A binder for this site on the MmcQ/YjbR family DNA-binding protein from Paenibacillus faced a mixed chemical problem. The largely helical surface placed glutamates and an arginine among leucine, valine and phenylalanine, and covering nonpolar groups without stranding nearby charges is difficult. All structures and effects described here were computed, not measured.

Target sequence: MNIAEARAIALALPGTEETDHGGKPSFRVNGKIFAIIQADGRTLTVKTTKEERALLASAKPETYGVPEGFAHLSYMHVRVETAEAGQVRELIEAAWGWVAPKKAVRAYFER

Starting minibinder, 83 residues: SEEEEAERRRAEAAIAYLEARAVELGKAIRGAKRRGDLPAVRPRVEHPLRVAERIEKDAREKGSEEVLRAVREFRDTVDRLLQ

In silico complex, binder last:
Amino acid sequence: MNIAEARAIALALPGTEETDHGGKPSFRVNGKIFAIIQADGRTLTVKTTKEERALLASAKPETYGVPEGFAHLSYMHVRVETAEAGQVRELIEAAWGWVAPKKAVRAYFER
Amino acid sequence: SEEEEAERRRAEAAIAYLEARAVELGKAIRGAKRRGDLPAVRPRVEHPLRVAERIEKDAREKGSEEVLRAVREFRDTVDRLLQ
């Protein structure tokens, strides 16, 4: 998967807006960021849990990483070109689900 | 060996994930039950169940009984919470 495909997945999620965050494209819903495209144009940073980040980074360190200097925040770097496309979609959807209104989450995942 | 240590870390990360998810789902499901709104939380269960399936597949391939036990305990907890 390339970064343009990942961007399209994020923007297709209900209520998602793309905004600037420190010079980087960011994706928000309910006023909260769930994903950011890094300056390299190939890394997507997603909201997650520290436990899932540890799981994925240990299994596939070439693809999943801990943001340098931000390990205390529950975000994970995803190198989208080495990741499995279905998993990237799941991670973007899960990230959105952490911050979207409960009604929207329910409607989206019940479909 | 370095390979054995790396696998031990992966097993530990898998168990930690399952335990953390069980705690978080317990809080979310109990909260939804108190509000009479259990359907609102069920979509949040699907992702960790998919992750548990991947953990299980990997643990079966490697013969990790400790991880397989953790997967069974996670599934039992989710089933009980949703009853």
């Amino acid at each position: 998967m390339n970064i343009a495909e990942a961007r399209a997945i994020a923007l297709a999620l209900p209520g998602t807006e793309e905004t600037d965050h420190g010079g980087k494209p960011s994706f928000r819903v309910n006023g909260k960021i769930f994903a950011i495209i890094q300056a390299d144009g190939r890394t997507l940073t997603v909201k997650t849990t520290k436990e899932e980040r540890a799981l994925l980074a240990s299994a596939k360190p070439e693809t999943y990483g801990v943001p340098e200097g931000f390990a205390h925040l529950s975000y994970m770097h995803v190198r989208v070109e080495t990741a499995e496309a279905g998993q990237v979609r799941e991670l973007i959807e899960a990230a959105w689900g952490w911050v979207a209104p409960k009604k929207a989450v329910r409607a989206y995942f019940e479909r | 060996s370095e390979e054995e240590e790396a696998e031990r870390r992966r097993a530990e990360a898998a168990i930690a994930y399952l335990e953390a998810r069980a705690v978080e789902l317990g809080k979310a499901i109990r909260g939804a039950k108190r509000r009479g709104d259990l359907p609102a939380v069920r979509p949040r269960v699907e992702h960790p169940l998919r992750v548990a399936e991947r953990i299980e597949k990997d643990a079966r391939e490697k013969g990790s009984e400790e991880v397989l036990r953790a997967v069974r305990e996670f599934r039992d907890t989710v089933d009980r919470l949703l009853q």

At the start, binder helix 1 laid Arg10, Tyr17 and Ala20 along the target stretch from Glu51 to Ala59. On binder helix 2, Pro43 met target Phe109, His47 hydrogen-bonded to target Glu52, Arg50 and Arg54 paired with target Glu90, and Ile55 rested on target Leu55. Each design was made from, and compared with, the best one so far, called the reference.

## Design 1: R44E and R54I

The sequence containing R44E and R54I was predicted to bind far more loosely. Binder Arg44 had only grazed target Trp98, whereas Arg54 had formed a salt bridge with target Glu90, which isoleucine cannot do. That loss was a plausible cause, but the variant could not be placed reliably, and neither mutation was tested alone.

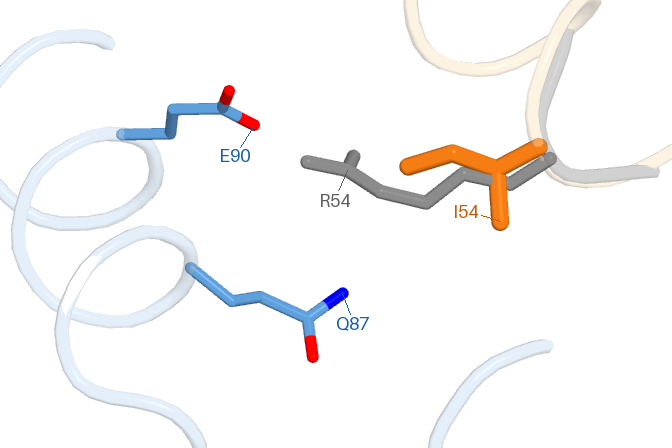
R54I overlaid on the earlier pose, with the old side chain gray, the new one orange, and target Gln87 and Glu90 blue. Only one of the repeated predictions is pictured each time, with dashes for its possible hydrogen bonds; some don't hold up in repeat predictions, and the text doesn't count them.

## Design 2: P39Y and R44M

Carrying P39Y and R44M, the modelled complex appeared less stable than the reference. Binder Tyr39 lay against target Arg106 and Glu110, which proline had only brushed, while Met44 found no lasting partner. The added contact did not explain the decline, and the starting sequence remained the reference.

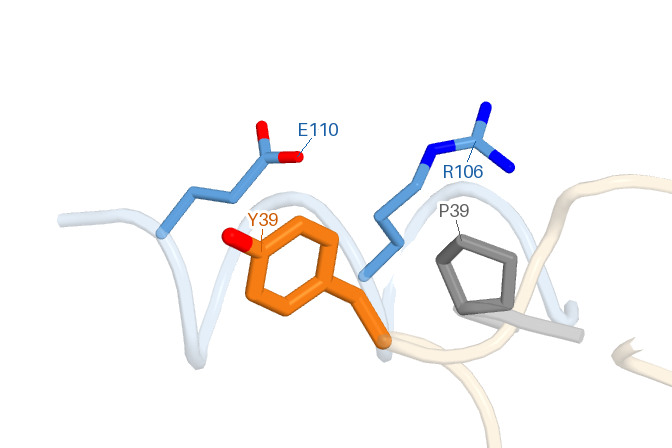
P39Y beside target Arg106 and Glu110.

## Design 3: H47F and R50Y

With H47F and R50Y in the binder, predicted binding went down sharply. No dependable pose emerged. Phenylalanine could not reproduce the hydrogen bond from binder His47 to target Glu52, nor tyrosine the salt bridge from binder Arg50 to target Glu90, so these rings probably suited the acidic surface poorly.

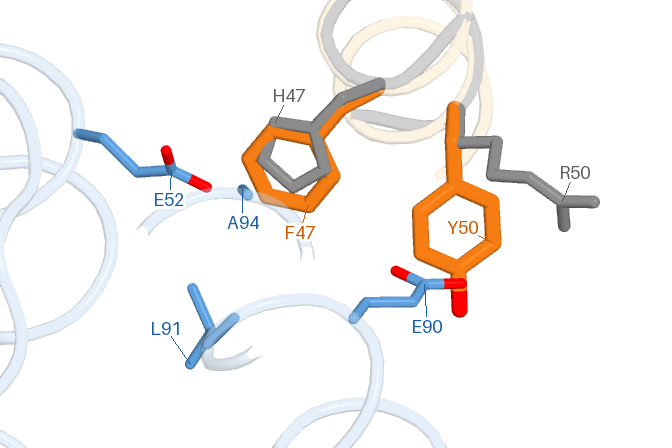
H47F and R50Y overlaid on the earlier pose, with target Glu52, Glu90, Leu91 and Ala94.

## Design 4: A16T

Under A16T, the computed interface became stronger. Binder residue 16, on helix 1, made only glancing contact with target Glu51 before and after, although binder Pro39 now settled against target Arg106. The gain belonged to this mutation, but its local contacts did not explain it. Thr16 was carried forward.

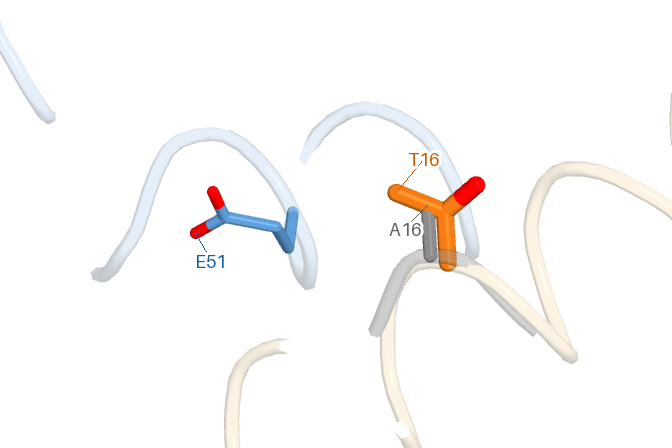
A16T near target Glu51.

## Design 5: A13V and P43H

The variant with A13V and P43H showed essentially no change in predicted affinity. Binder Val13 sat more firmly on target Ala54 and Leu55 than alanine had, while His43 kept proline's contact with target Phe109 but lost Val105. The effects may have cancelled or both been small. Neither mutation was kept.

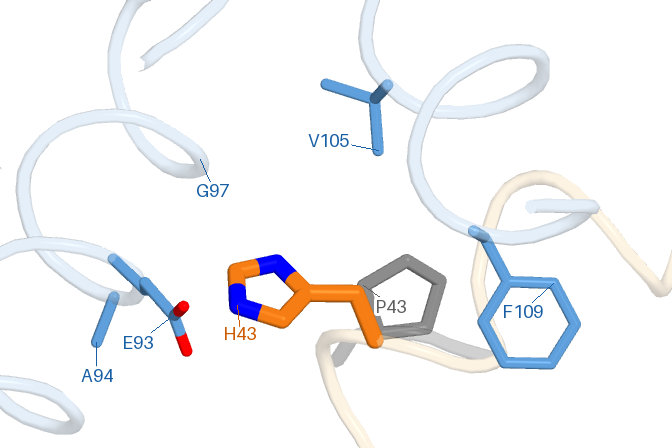
P43H among target Glu93, Ala94, Gly97, Val105 and Phe109.

## Design 6: R10Q and E53A

For R10Q with E53A, the computed verdict was beneficial. Binder Arg10 had leaned on target Ser58; glutamine hydrogen-bonded to that residue's backbone and also reached target Ala59. Binder position 53 had no persistent contact in either form. Elsewhere, binder Arg21 gained a hydrogen bond and packing with target Thr49, plus a salt bridge to target Glu51. Better polar pairing along helix 1 may have supplied the gain, and both mutations entered the reference.

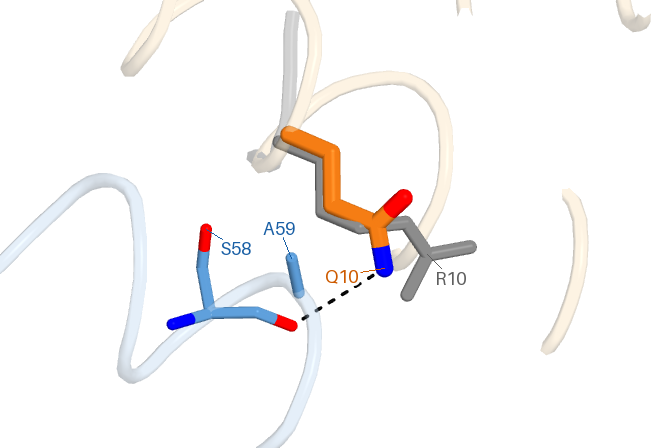
R10Q beside target Ser58 and Ala59.

## Design 7: D37F and P43I

The sequence containing D37F and P43I was expected to bind more loosely. Binder Ile43 extended proline's contact with target Phe109 to Val105 and Arg106. In the binder's loop, however, Phe37 gave up aspartate's salt bridge with target Arg106 and found no replacement. The lost charge pair may have outweighed the extra packing.

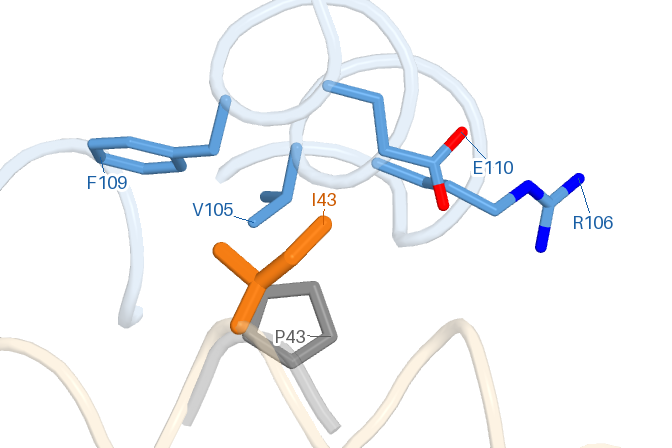
P43I with target Val105, Arg106, Phe109 and Glu110.

## Design 8: R21W and A40M

Carrying R21W and A40M, the modelled complex appeared much less stable than the reference. Binder Trp21 lay on target Trp98, abandoning arginine's bonds to target Thr49 and Glu51. Binder Met40 pressed on target Lys102 and Arg106, which alanine had scarcely reached, and binder Arg54 lost a salt bridge to target Glu84. New packing apparently failed to repay lost polar interactions.

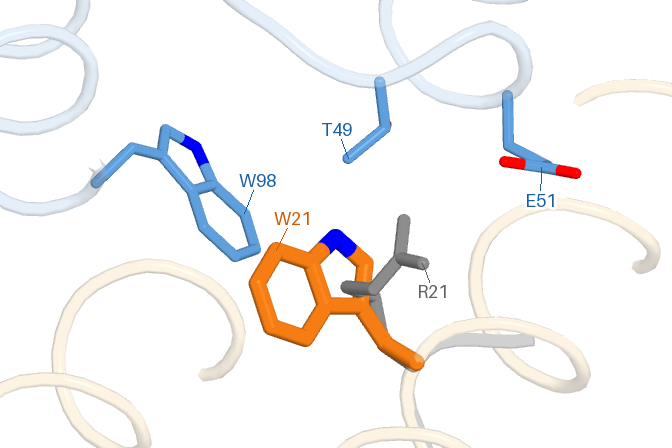
R21W with target Thr49, Glu51 and Trp98.

## Design 9: P39V and A40G

When P39V and A40G were made, predicted binding went down. Already faint contacts thinned, as binder residue 39 lost touch with target Arg106 and residue 40 with target Lys102. Proline often suits a helix start and glycine loosens helices, so the cost may have lain in the shape of binder helix 2.

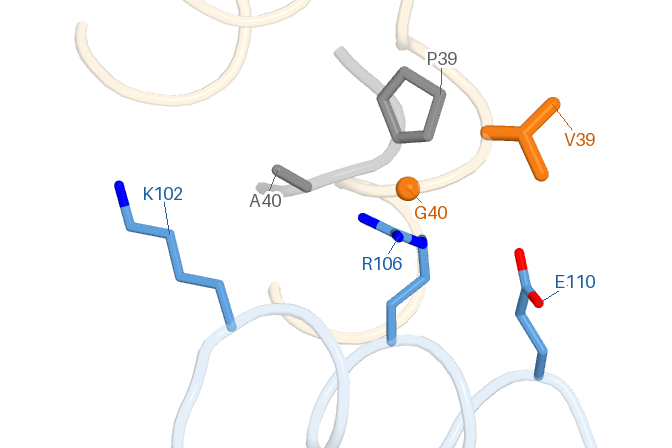
P39V and A40G near target Lys102, Arg106 and Glu110.

## Design 10: A14D and P43Q

Under A14D and P43Q, the computed interface became far weaker, and the binder's placement was uncertain. Binder Ala14 had sat at the edge of target Leu55, and Pro43 against target Phe109. Both mutations brought polar groups toward hydrophobic side chains, so either might have been costly.

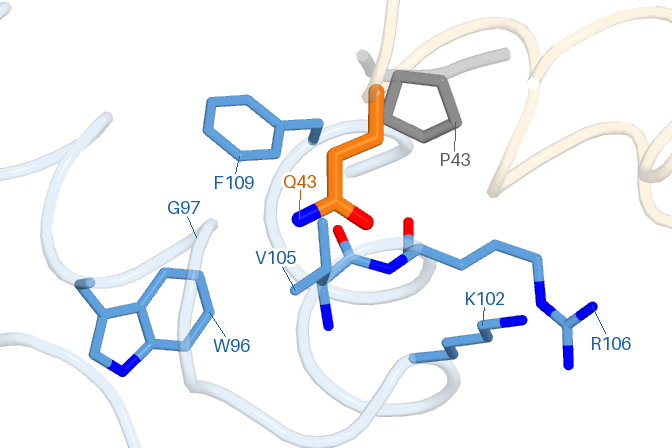
P43Q overlaid on the earlier pose, with target residues including Val105, Arg106 and Phe109.

## Design 11: R21H

Variant R21H showed a loss in predicted affinity. Binder His21 preserved the hydrogen bond and packing with target Thr49 but not the salt bridge to target Glu51. New contacts from binder Pro43 and Arg44 to target Val105 and Trp98 did not compensate. Because this mutation came alone, it suggested that arginine's charge and reach mattered here, consistent with design 8.

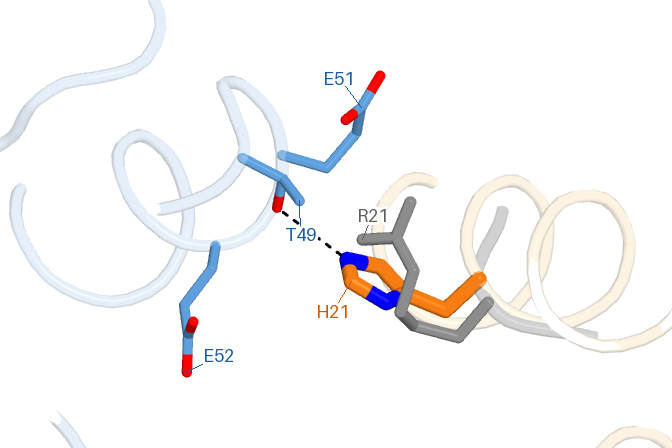
R21H with target Thr49, Glu51 and Glu52.

## Design 12: E24D and P43H

For E24D with P43H, the predicted effect was beneficial. Binder His43 covered target Val105, Arg106 and Phe109, where proline had met only Phe109. Binder residue 24 held no steady contact before or after. A like-charge approach between binder Arg35 and target Lys102 disappeared, as did packing of binder Arg50 on target Glu90, though that salt bridge survived.

Broader coverage and less repulsion may have helped. Yet P43H had brought no gain alongside A13V in an earlier background, so histidine could not take sole credit. Both mutations were carried forward.

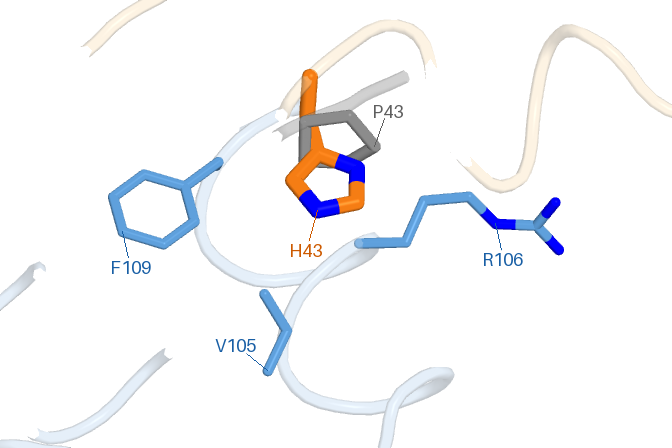
P43H beside target Val105, Arg106 and Phe109.

## Design 13: Y17H and H47V

The sequence containing Y17H and H47V was predicted to bind much more loosely. Binder His17 stayed on target Glu51 and Glu52 but lost tyrosine's contact with target Leu55. Binder Val47 lacked the hydrogen bond to target Glu52 and, in a shifted pose, met target Ala94, Gly97, Trp98 and Phe109. The original pair probably helped hold the helices in register.

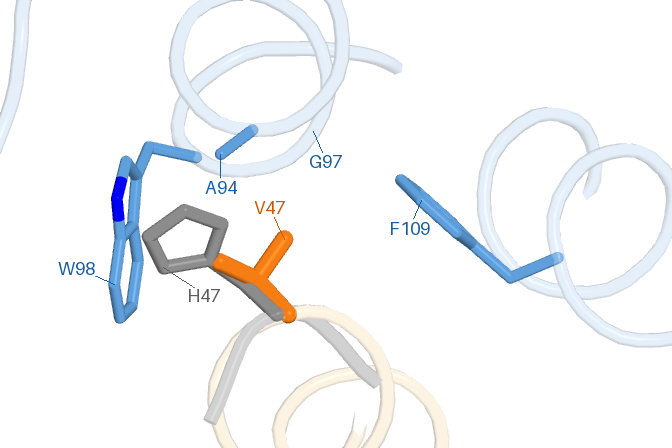
H47V with the old binder overlaid on the new pose, showing target Ala94, Gly97, Trp98 and Phe109.

## Design 14: Q10M and R54Y

Carrying Q10M and R54Y, the modelled complex appeared far less stable than the reference. Binder residue 10 moved from target Ala59 to Ala54, Leu55 and Ser58. Binder Tyr54 exchanged arginine's salt bridges with target Glu84 and Glu90 for contact with target Leu56, Ala59 and Lys60. The binder shifted, and its Arg21 lost target Thr49 and Glu51, so the damage seemed to spread beyond the mutated sites.

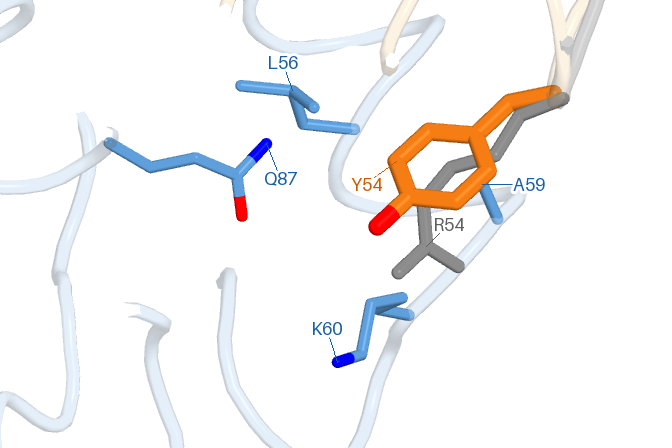
R54Y with the old binder overlaid on the new pose, showing target Leu56, Ala59, Lys60 and Gln87.

## Design 15: A20G and I55F

With A20G and I55F in the binder, predicted binding fell steeply, leaving no trustworthy pose. Binder Ala20 had fitted against target Glu51, and Ile55 against target Leu55. Glycine may have removed packing and softened helix 1, or phenylalanine may have crowded the leucine.

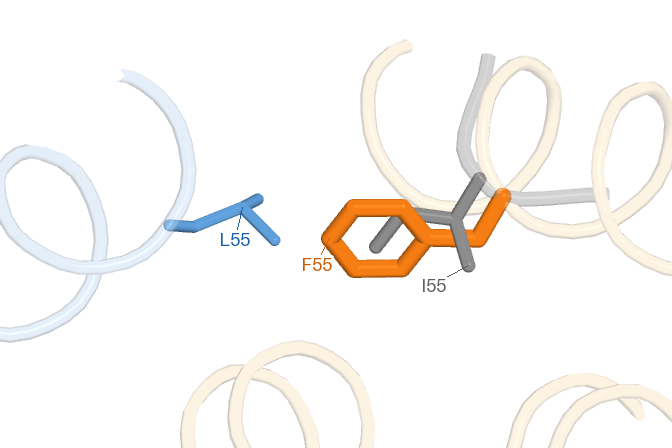
I55F beside target Leu55.

## Design 16: A22S and A40G

Under A22S and A40G, the computed interface became neither clearly stronger nor weaker. Binder residue 22 had no regular target partner, and residue 40 skimmed target Arg106 in both forms. This tolerance of Gly40 hinted that P39V had been the costlier mutation in design 9, although the backgrounds differed. The reference stayed unchanged.

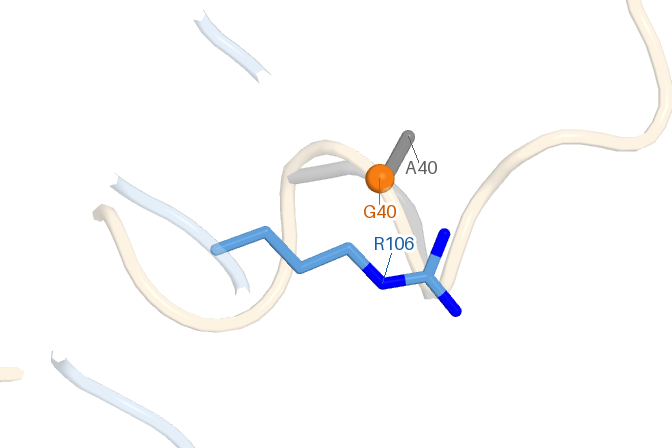
A40G near target Arg106.

## What the predictions favored

Design 12 was the best overall. It carried R10Q, A16T, E24D, P43H and E53A, had a confidently modelled interface, and was predicted to bind far better than the start.

Final sequence: SEEEEAERRQAEAAITYLEARAVDLGKAIRGAKRRGDLPAVRHRVEHPLRVAARIEKDAREKGSEEVLRAVREFRDTVDRLLQ

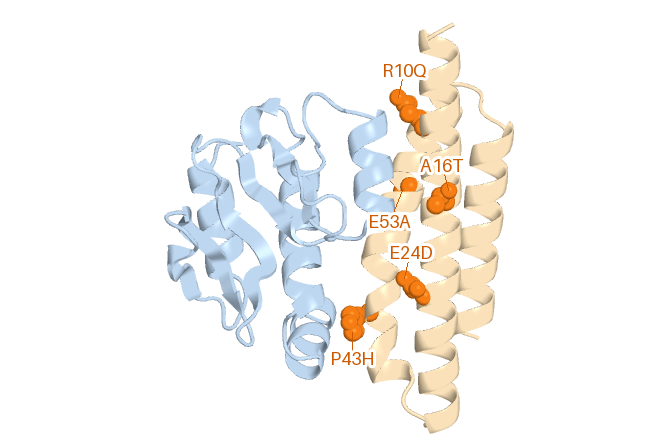
The whole final complex, with the target pale blue, the binder pale orange, and side chains that differ from the start as orange spheres.

The predictions favored a binder that answered the target's glutamates with charged or hydrogen-bonding partners. Binder Arg21 paired with target Glu51, Arg50 with target Glu90, Arg54 with target Glu84 and Glu90, and His47 with target Glu52. Of these, only Arg21 was tested alone.

Around these pairs, they favored closely fitted packing: binder Tyr17 and Ile55 on target Leu55, a small Ala20 on target Glu51, and a neutral, polar Gln10 by target Ala59. Binder His43, accompanied by Asp24, suited the target patch of Val105, Arg106 and Phe109. Binder Thr16 helped for unclear reasons, and Asp37 and Pro39 seemed worth retaining.

They disfavored trading salt bridges or hydrogen bonds for hydrophobic bulk, even when that added contact, and, more tentatively, placing an acid or a bulkier side chain next to target Leu55 at binder positions 14 and 55, respectively.